User: How can a nanobody grip a surface where exposed aromatic rings sit among charged side chains and strand backbone that needs hydrogen-bond partners? My target is acetolactate synthase from Rhodobacterales.

Target sequence: MTAPDLSAQETAAVALPSGLVVNYLDRIDESPTWRYRYIAPALDEDAVDFAAVAEDMEVLCATHALPQLQHDGRSPERIIVSLMSEKLDFGVMSPEVRQFFESYRVEDNLCIWEVF

Starting nanobody: EVQLQASGGGLVQAGGSLRLSCAASGRTFSFSNRAWFRQAPGKEREFVTAISWSGGSTSYTDSVKGRFTISRDNAKNTVYLEMNSLKPEDTAVYYCATWQSRNLAAPDAFPEFVYWGQGTQVTVSS

The predicted pose of the binder on its target:
Amino acid sequence: MTAPDLSAQETAAVALPSGLVVNYLDRIDESPTWRYRYIAPALDEDAVDFAAVAEDMEVLCATHALPQLQHDGRSPERIIVSLMSEKLDFGVMSPEVRQFFESYRVEDNLCIWEVF
Amino acid sequence: EVQLQASGGGLVQAGGSLRLSCAASGRTFSFSNRAWFRQAPGKEREFVTAISWSGGSTSYTDSVKGRFTISRDNAKNTVYLEMNSLKPEDTAVYYCATWQSRNLAAPDAFPEFVYWGQGTQVTVSS
């Protein structure tokens, strides 16, 4: 199974290991950090499993964000992945919109979850 | 509207104790990390302590270790800060904050993902 291709004009949703479906929204260049933002409407559901969502974000980093940056000739040191239940402008927090995020250090061509 | 409400502040003598509460209302914060920050007059806001949404992980700044204890009651969607052996340098406005990530890092690294509540004043007299 090949990694999902989210670079096309398609609006195709990507299904993740937990069953969560996301759409890529955009990316933000804060070199050497890059931010990748995704919409996942099912995050509003009561039965959301945070541990499973955290694994989904690692998959997005490894299979979409990092490969896309590498194809574009970038060498990121950190990738921040965020999932929003609905679209928010960057930097906006809303108590009505769930927004999960994880930060990954890029090392040896791998996304490594940042532990503090 | 969803709020994070910090309460329980007040005036206390050095060596005394206070218990702060941070109650969240609204559907989006029931599975979120909570933290206490404080800001003394003329100083930048600083991290005090955080607790993961499961309650399984905690973090404390060095100056409060052994004196402050964070805990949570998920049935009430409330986080508590037990402050003991208070010192005049603990005087500050204490703020409650929340975010949704396994990373308990101070909001300095990720301020854009942090929702802030209103603060409560703690004053420790000598």

Advisor: It has to cover the greasy patches while satisfying any polar groups it buries. Every structure and binding outcome here comes from computation, not experiment. Numbering runs sequentially along each chain, without an antibody scheme.

User: In the binder's CDR3, Gln100 lies against target Phe100 and hydrogen-bonds to the backbone of Gln99 and Phe101. Is the Q100Y mutant predicted to bind more tightly than the start?

Advisor: Yes, more tightly, and it becomes the current lead. Tyr100 keeps the backbone pairing with target Phe101, trades the Gln99 hydrogen bond for one to Arg98, and contacts Phe50, Arg98, Gln99 and Phe100. A ring with a polar tip probably suits this mixed patch.

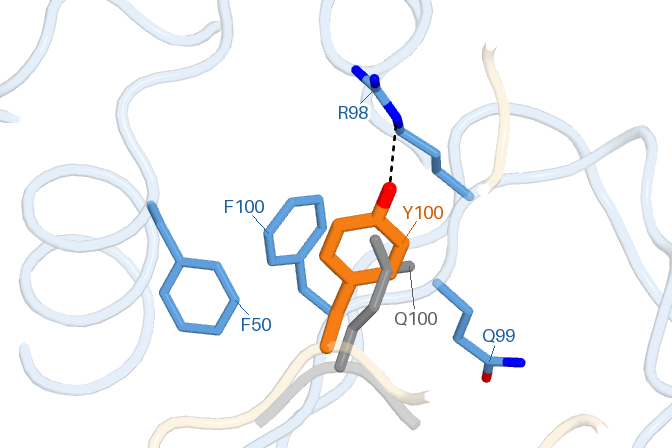
Q100Y beside target Phe50, Arg98, Gln99 and Phe100, with the old side chain gray, the new one orange and target residues blue. The close-ups each come from a single predicted structure, whose polar contacts are dashed; only those that persist from model to model count as bonds in the text.

User: Binder Phe31 grazes target Phe50, while binder Asn103 meets target Phe116 and bonds to the Glu114 backbone. Is changing both along with Tyr100, as F31L+Y100L+N103H, deleterious?

Advisor: Yes, severely so in the prediction, which yields no reliable pose. Losing the tyrosine's ring and hydroxyl is a plausible cause, but none of the mutations is isolated.

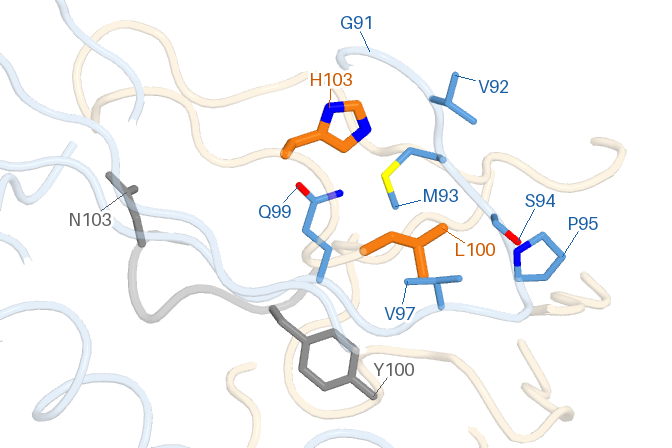
N103H and Y100L laid onto the earlier pose, with target Met93, Pro95, Val97 and Gln99.

User: T28V+N103G+F110N alters Asn103 again, plus Thr28, which touches target Pro95, Val97 and Arg98, and Phe110, which covers target Ile80, Phe101, Ser103 and Phe116. Gain, loss or no change?

Advisor: A large predicted loss, with the binder's placement uncertain. Asparagine seems a poor match for that largely hydrophobic patch, though the other mutations may contribute.

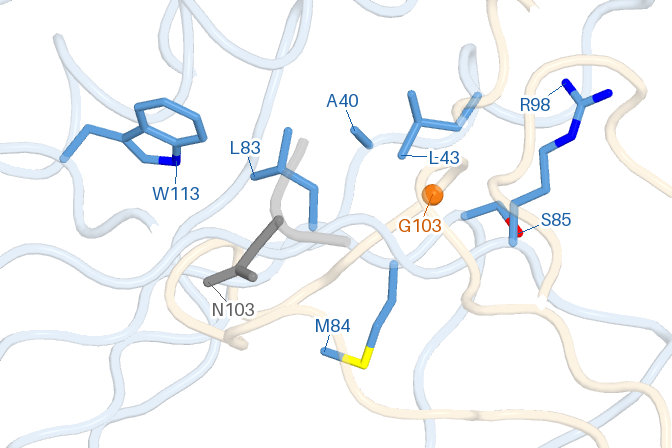
N103G superimposed on the earlier pose, with target residues including Leu83, Arg98 and Trp113.

User: F110S+Y115F replaces that same Phe110 and takes the hydroxyl off Tyr115, which rests on target Met93 and Pro95. Does this mutant bind more tightly than the current lead?

Advisor: No, it is predicted to bind far less tightly, and no dependable complex emerges. Shrinking Phe110 to serine is the more drastic change and so the likelier culprit.

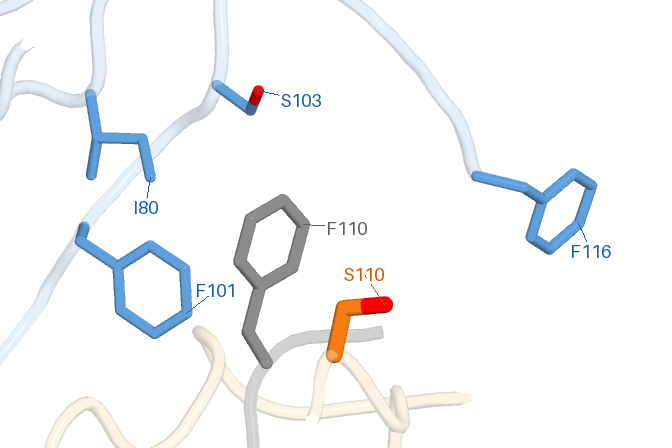
F110S with target Ile80, Phe101, Ser103 and Phe116.

User: Binder Tyr100 bonds to target Arg98, Ala105 touches target Phe116, and Phe113 sits on target Ile80, Ser82, Gln99 and Phe101. Is Y100E+A105F+F113N deleterious?

Advisor: Yes, it is computed to be strongly deleterious, leaving no trustworthy contacts to inspect. Two interface rings give way to polar groups, and a new ring elsewhere apparently cannot compensate.

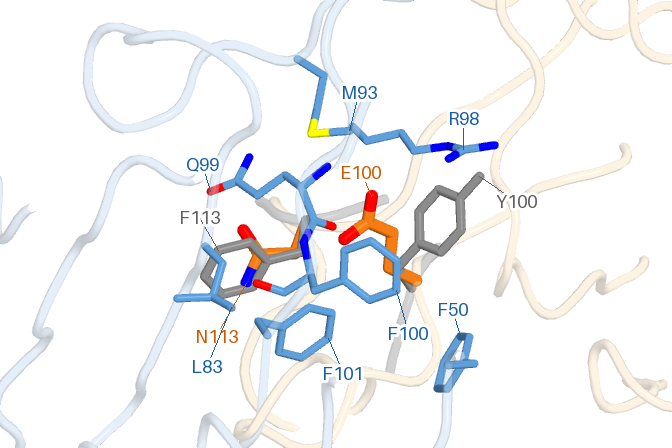
Y100E and F113N on the earlier pose, with target Phe50, Arg98, Gln99 and Phe101.

User: In the binder's CDR2, Trp53 leans on target Phe50. Gain, loss or no change from W53A?

Advisor: A large loss in predicted binding, with no settled pose. This single mutation points directly to Trp53, presumably because a methyl group cannot cover target Phe50 as an indole does.

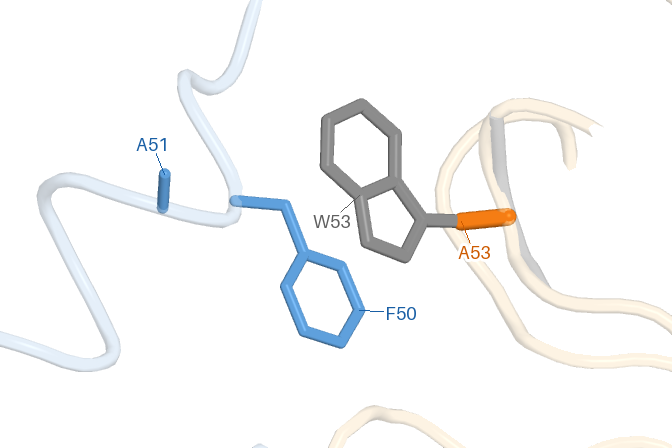
W53A overlaid on the earlier pose, with target Phe50 and Ala51.

User: W53A+Y100E+F110H changes two binder rings on target Phe50 and another on the Ile80 and Phe116 patch. Does it bind more tightly?

Advisor: No, much less tightly in the model, which cannot place it reliably. W53A alone already causes a large loss, so this says little about the glutamate or histidine.

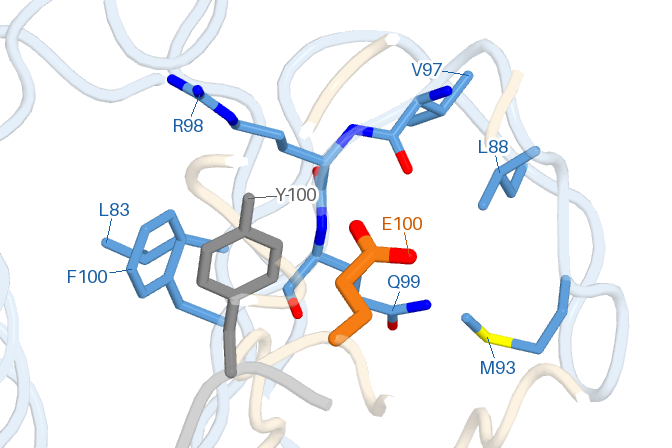
Y100E set onto the earlier pose, with target Val97, Arg98, Gln99 and Phe100.

User: Binder Arg27 bonds through its backbone to target Arg98, and Phe113 lies across the target strands at Ile80 and Phe101. Is R27D+F113W deleterious?

Advisor: Yes, the predicted harm is large and the pose unresolved. Tryptophan may be too bulky there, or aspartate may be repelled by acidic target residues near CDR1.

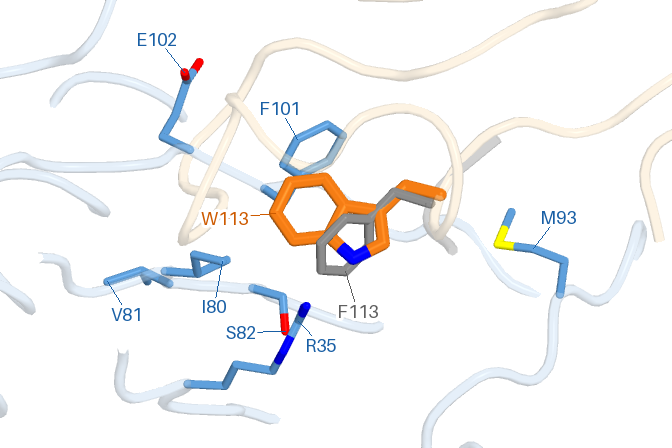
F113W on the earlier pose, with target Arg35, Ile80, Ser82 and Phe101.

User: Y100D+N103S replaces the binder's tyrosine by target Phe50 and Arg98, and its asparagine by target Glu114 and Phe116. Gain, loss or no change?

Advisor: A large computed loss, without a credible pose. Like glutamate, aspartate might seem a partner for target Arg98, but charge probably cannot replace the ring's packing. Neither acid is tested alone, however.

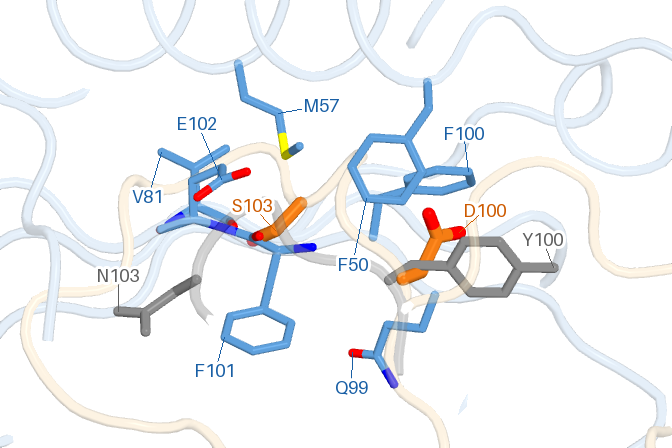
Y100D and N103S laid over the earlier pose, with target Phe50, Phe100, Phe101 and Glu102.

User: In the binder's CDR1, Arg27 has its backbone bond to target Arg98, and Phe29 rests on target Pro95. Does R27K+F29L bind more tightly than the current lead?

Advisor: Yes, it is predicted to, and both mutations carry forward. Lys27 keeps the backbone bond and adds a salt bridge to target Asp46, while Leu29 still covers target Pro95. Binder Ser30 gains a hydrogen bond to target Arg98, and Thr28 loses its packing against target Pro95. The salt bridge may explain the gain, but the mutations cannot be separated.

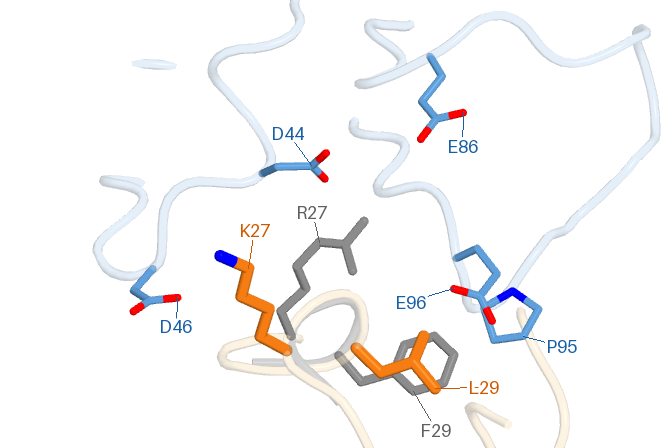
R27K and F29L with target Asp44, Asp46, Glu86, Pro95 and Glu96.

User: Binder Phe31 brushes target Val48 and Phe50, and Ser101 hydrogen-bonds to target Phe101 and Glu102. Binder Arg102 forms a salt bridge with that glutamate and touches target Ala54 and Trp113. Is F31L+S101D+R102E deleterious?

Advisor: Yes, highly deleterious as modelled, with no clear binding arrangement. Two new acids beside target Glu102 would likely turn attraction into repulsion.

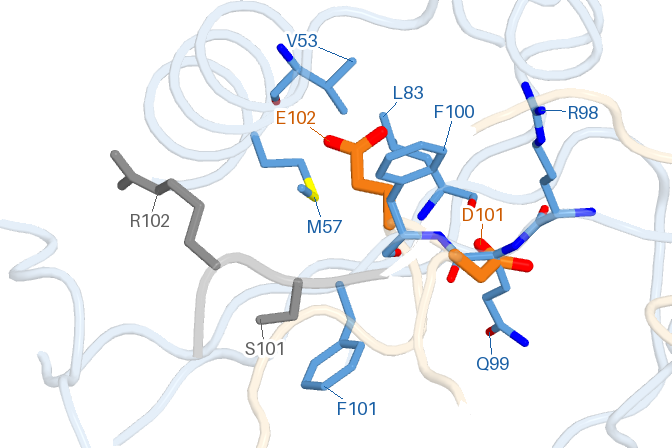
R102E and S101D on the earlier pose, with target Val53, Met57, Phe100 and Phe101.

User: Binder Asn33 only just reaches target Phe50, while Phe110 covers target Ile80, Phe101, Ser103 and Phe116. Gain, loss or no change from N33F+F110I?

Advisor: A large predicted loss, and the geometry is uncertain. Hydrophobicity without a flat ring may be insufficient at binder position 110, or the new Phe33 may crowd its neighbours.

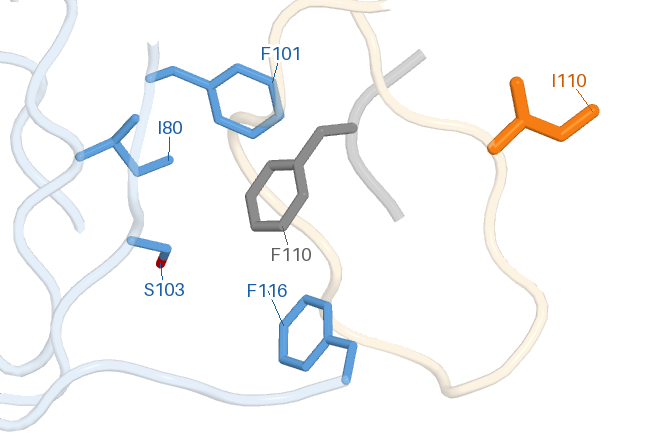
F110I superimposed on the earlier pose, with target Ile80, Phe101, Ser103 and Phe116.

User: Binder Phe31 skims target Val48 and Phe50, Ser32 has no steady partner, and Trp99 lies against target Phe101. Does F31T+S32G+W99F bind more tightly?

Advisor: Yes, more tightly by prediction, making it the current lead. Thr31 hydrogen-bonds to target Arg98, while Gly32 and Phe99 lightly touch target Phe50 and Phe101, respectively. Binder Thr28 gains packing against target Pro95, Val97 and Arg98 but loses its bond to the Pro95 backbone. Binder Lys27 and Ser30 lose their bonds to target Arg98. CDR1 may be settling into a better fit, though no one mutation can take the credit.

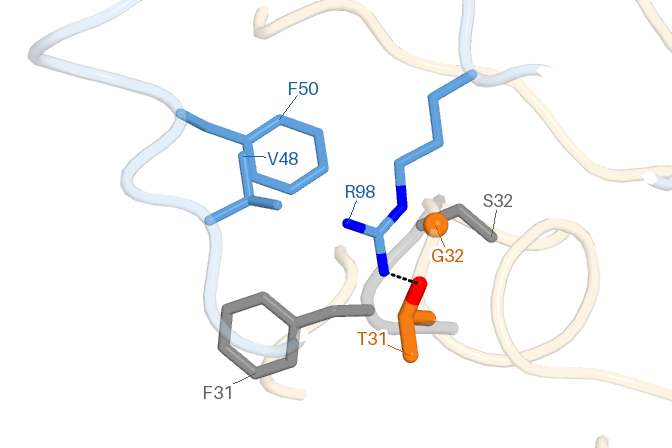
F31T and S32G with target Val48, Phe50 and Arg98.

User: Binder Ser101 touches target Phe101 and hydrogen-bonds to its backbone and to Glu102. Is S101A deleterious?

Advisor: Yes, predicted binding is weaker. Ala101 still contacts target Phe101, but both hydrogen bonds disappear, suggesting that the hydroxyl matters as well as small size.

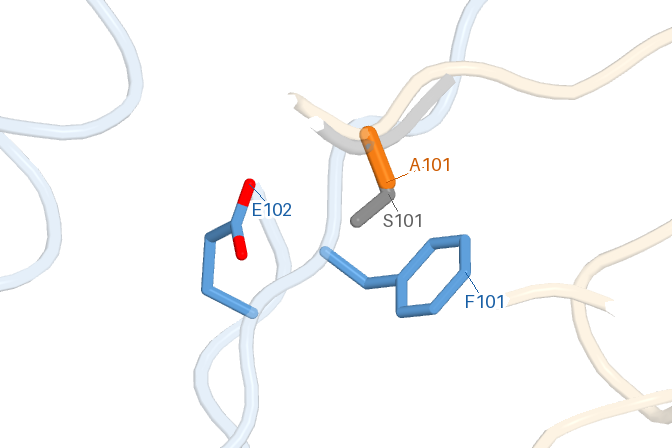
S101A with target Phe101 and Glu102.

User: L29M+G32D+S101R changes that serine, along with Leu29 on target Pro95 and Gly32 at the fringe of target Phe50. Gain, loss or no change?

Advisor: A large modelled loss, with no convincing complex. Arginine could in principle pair with target Glu102, but it may not fit where serine does. The CDR1 mutations could also be responsible.

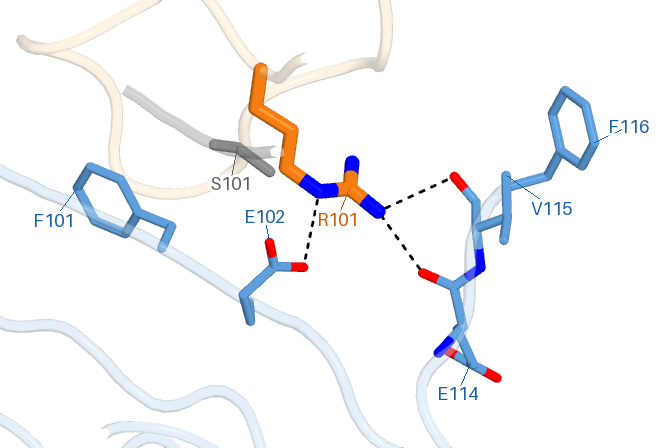
S101R with target Phe101, Glu102, Glu114, Val115 and Phe116.

User: Binder Thr28 lies along target Pro95 through Arg98, Phe99 grazes target Phe101, and Phe113 covers target Ile80, Ser82, Gln99 and Phe101. Does T28S+F99M+F113Y bind more tightly than the current lead?

Advisor: No, it is expected to bind far less tightly, and without a reliable pose the contacts cannot say why. Burying a hydroxyl at binder position 113 or losing the Thr28 methyl are possibilities.

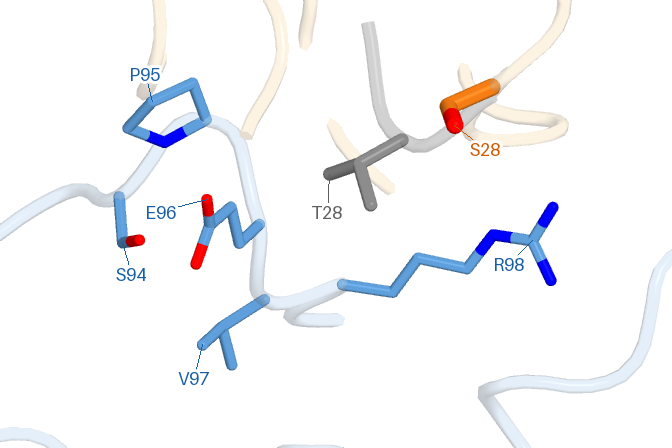
T28S overlaid on the earlier pose, with target Ser94 through Arg98.

User: Which design comes out best overall?

Advisor: The one carrying R27K+F29L+F31T+S32G+W99F+Q100Y. It has a confidently modelled interface and is predicted to bind far better than the start.

Final sequence: EVQLQASGGGLVQAGGSLRLSCAASGKTLSTGNRAWFRQAPGKEREFVTAISWSGGSTSYTDSVKGRFTISRDNAKNTVYLEMNSLKPEDTAVYYCATFYSRNLAAPDAFPEFVYWGQGTQVTVSS

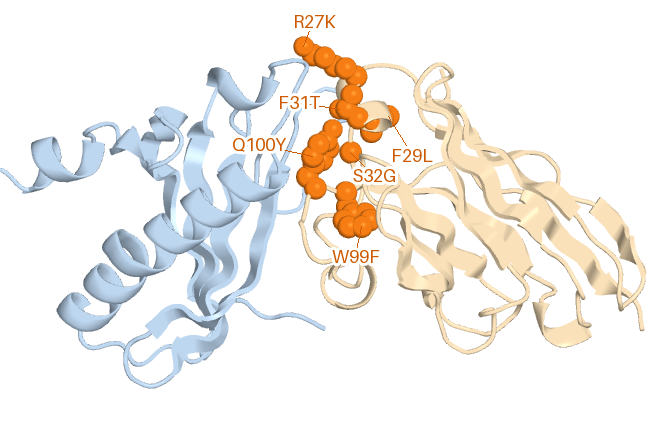
The whole final complex, with the target pale blue, the binder pale orange and side chains that differ from the start as orange spheres.

User: What does this target want from a binder?

Advisor: The predictions favor aromatic cover for two patches. Binder Trp53 and Tyr100 meet target Phe50, with the tyrosine also bonding to target Arg98 and pairing with the Phe101 backbone. Binder Phe110 and Phe113 cover the target strands around Ile80 and Phe101. A small hydroxyl side chain, binder Ser101, bonds to target Phe101 and Glu102. Single mutations support Trp53, Tyr100 and Ser101, whereas the case for the phenylalanines rests on combined changes.

Around that core, the favored design keeps Arg102 against target Trp113 and Asn103 against target Phe116. Its CDR1 offers Lys27 to target Asp46, Thr28 and Leu29 to target Pro95, and Thr31 to target Arg98.

The predictions argue against trimming Trp53 or removing the Ser101 hydroxyl. More tentatively, they disfavor acids at binder positions 27 and 100 through 102, and replacing Phe110 or Phe113, even with other hydrophobic or aromatic residues.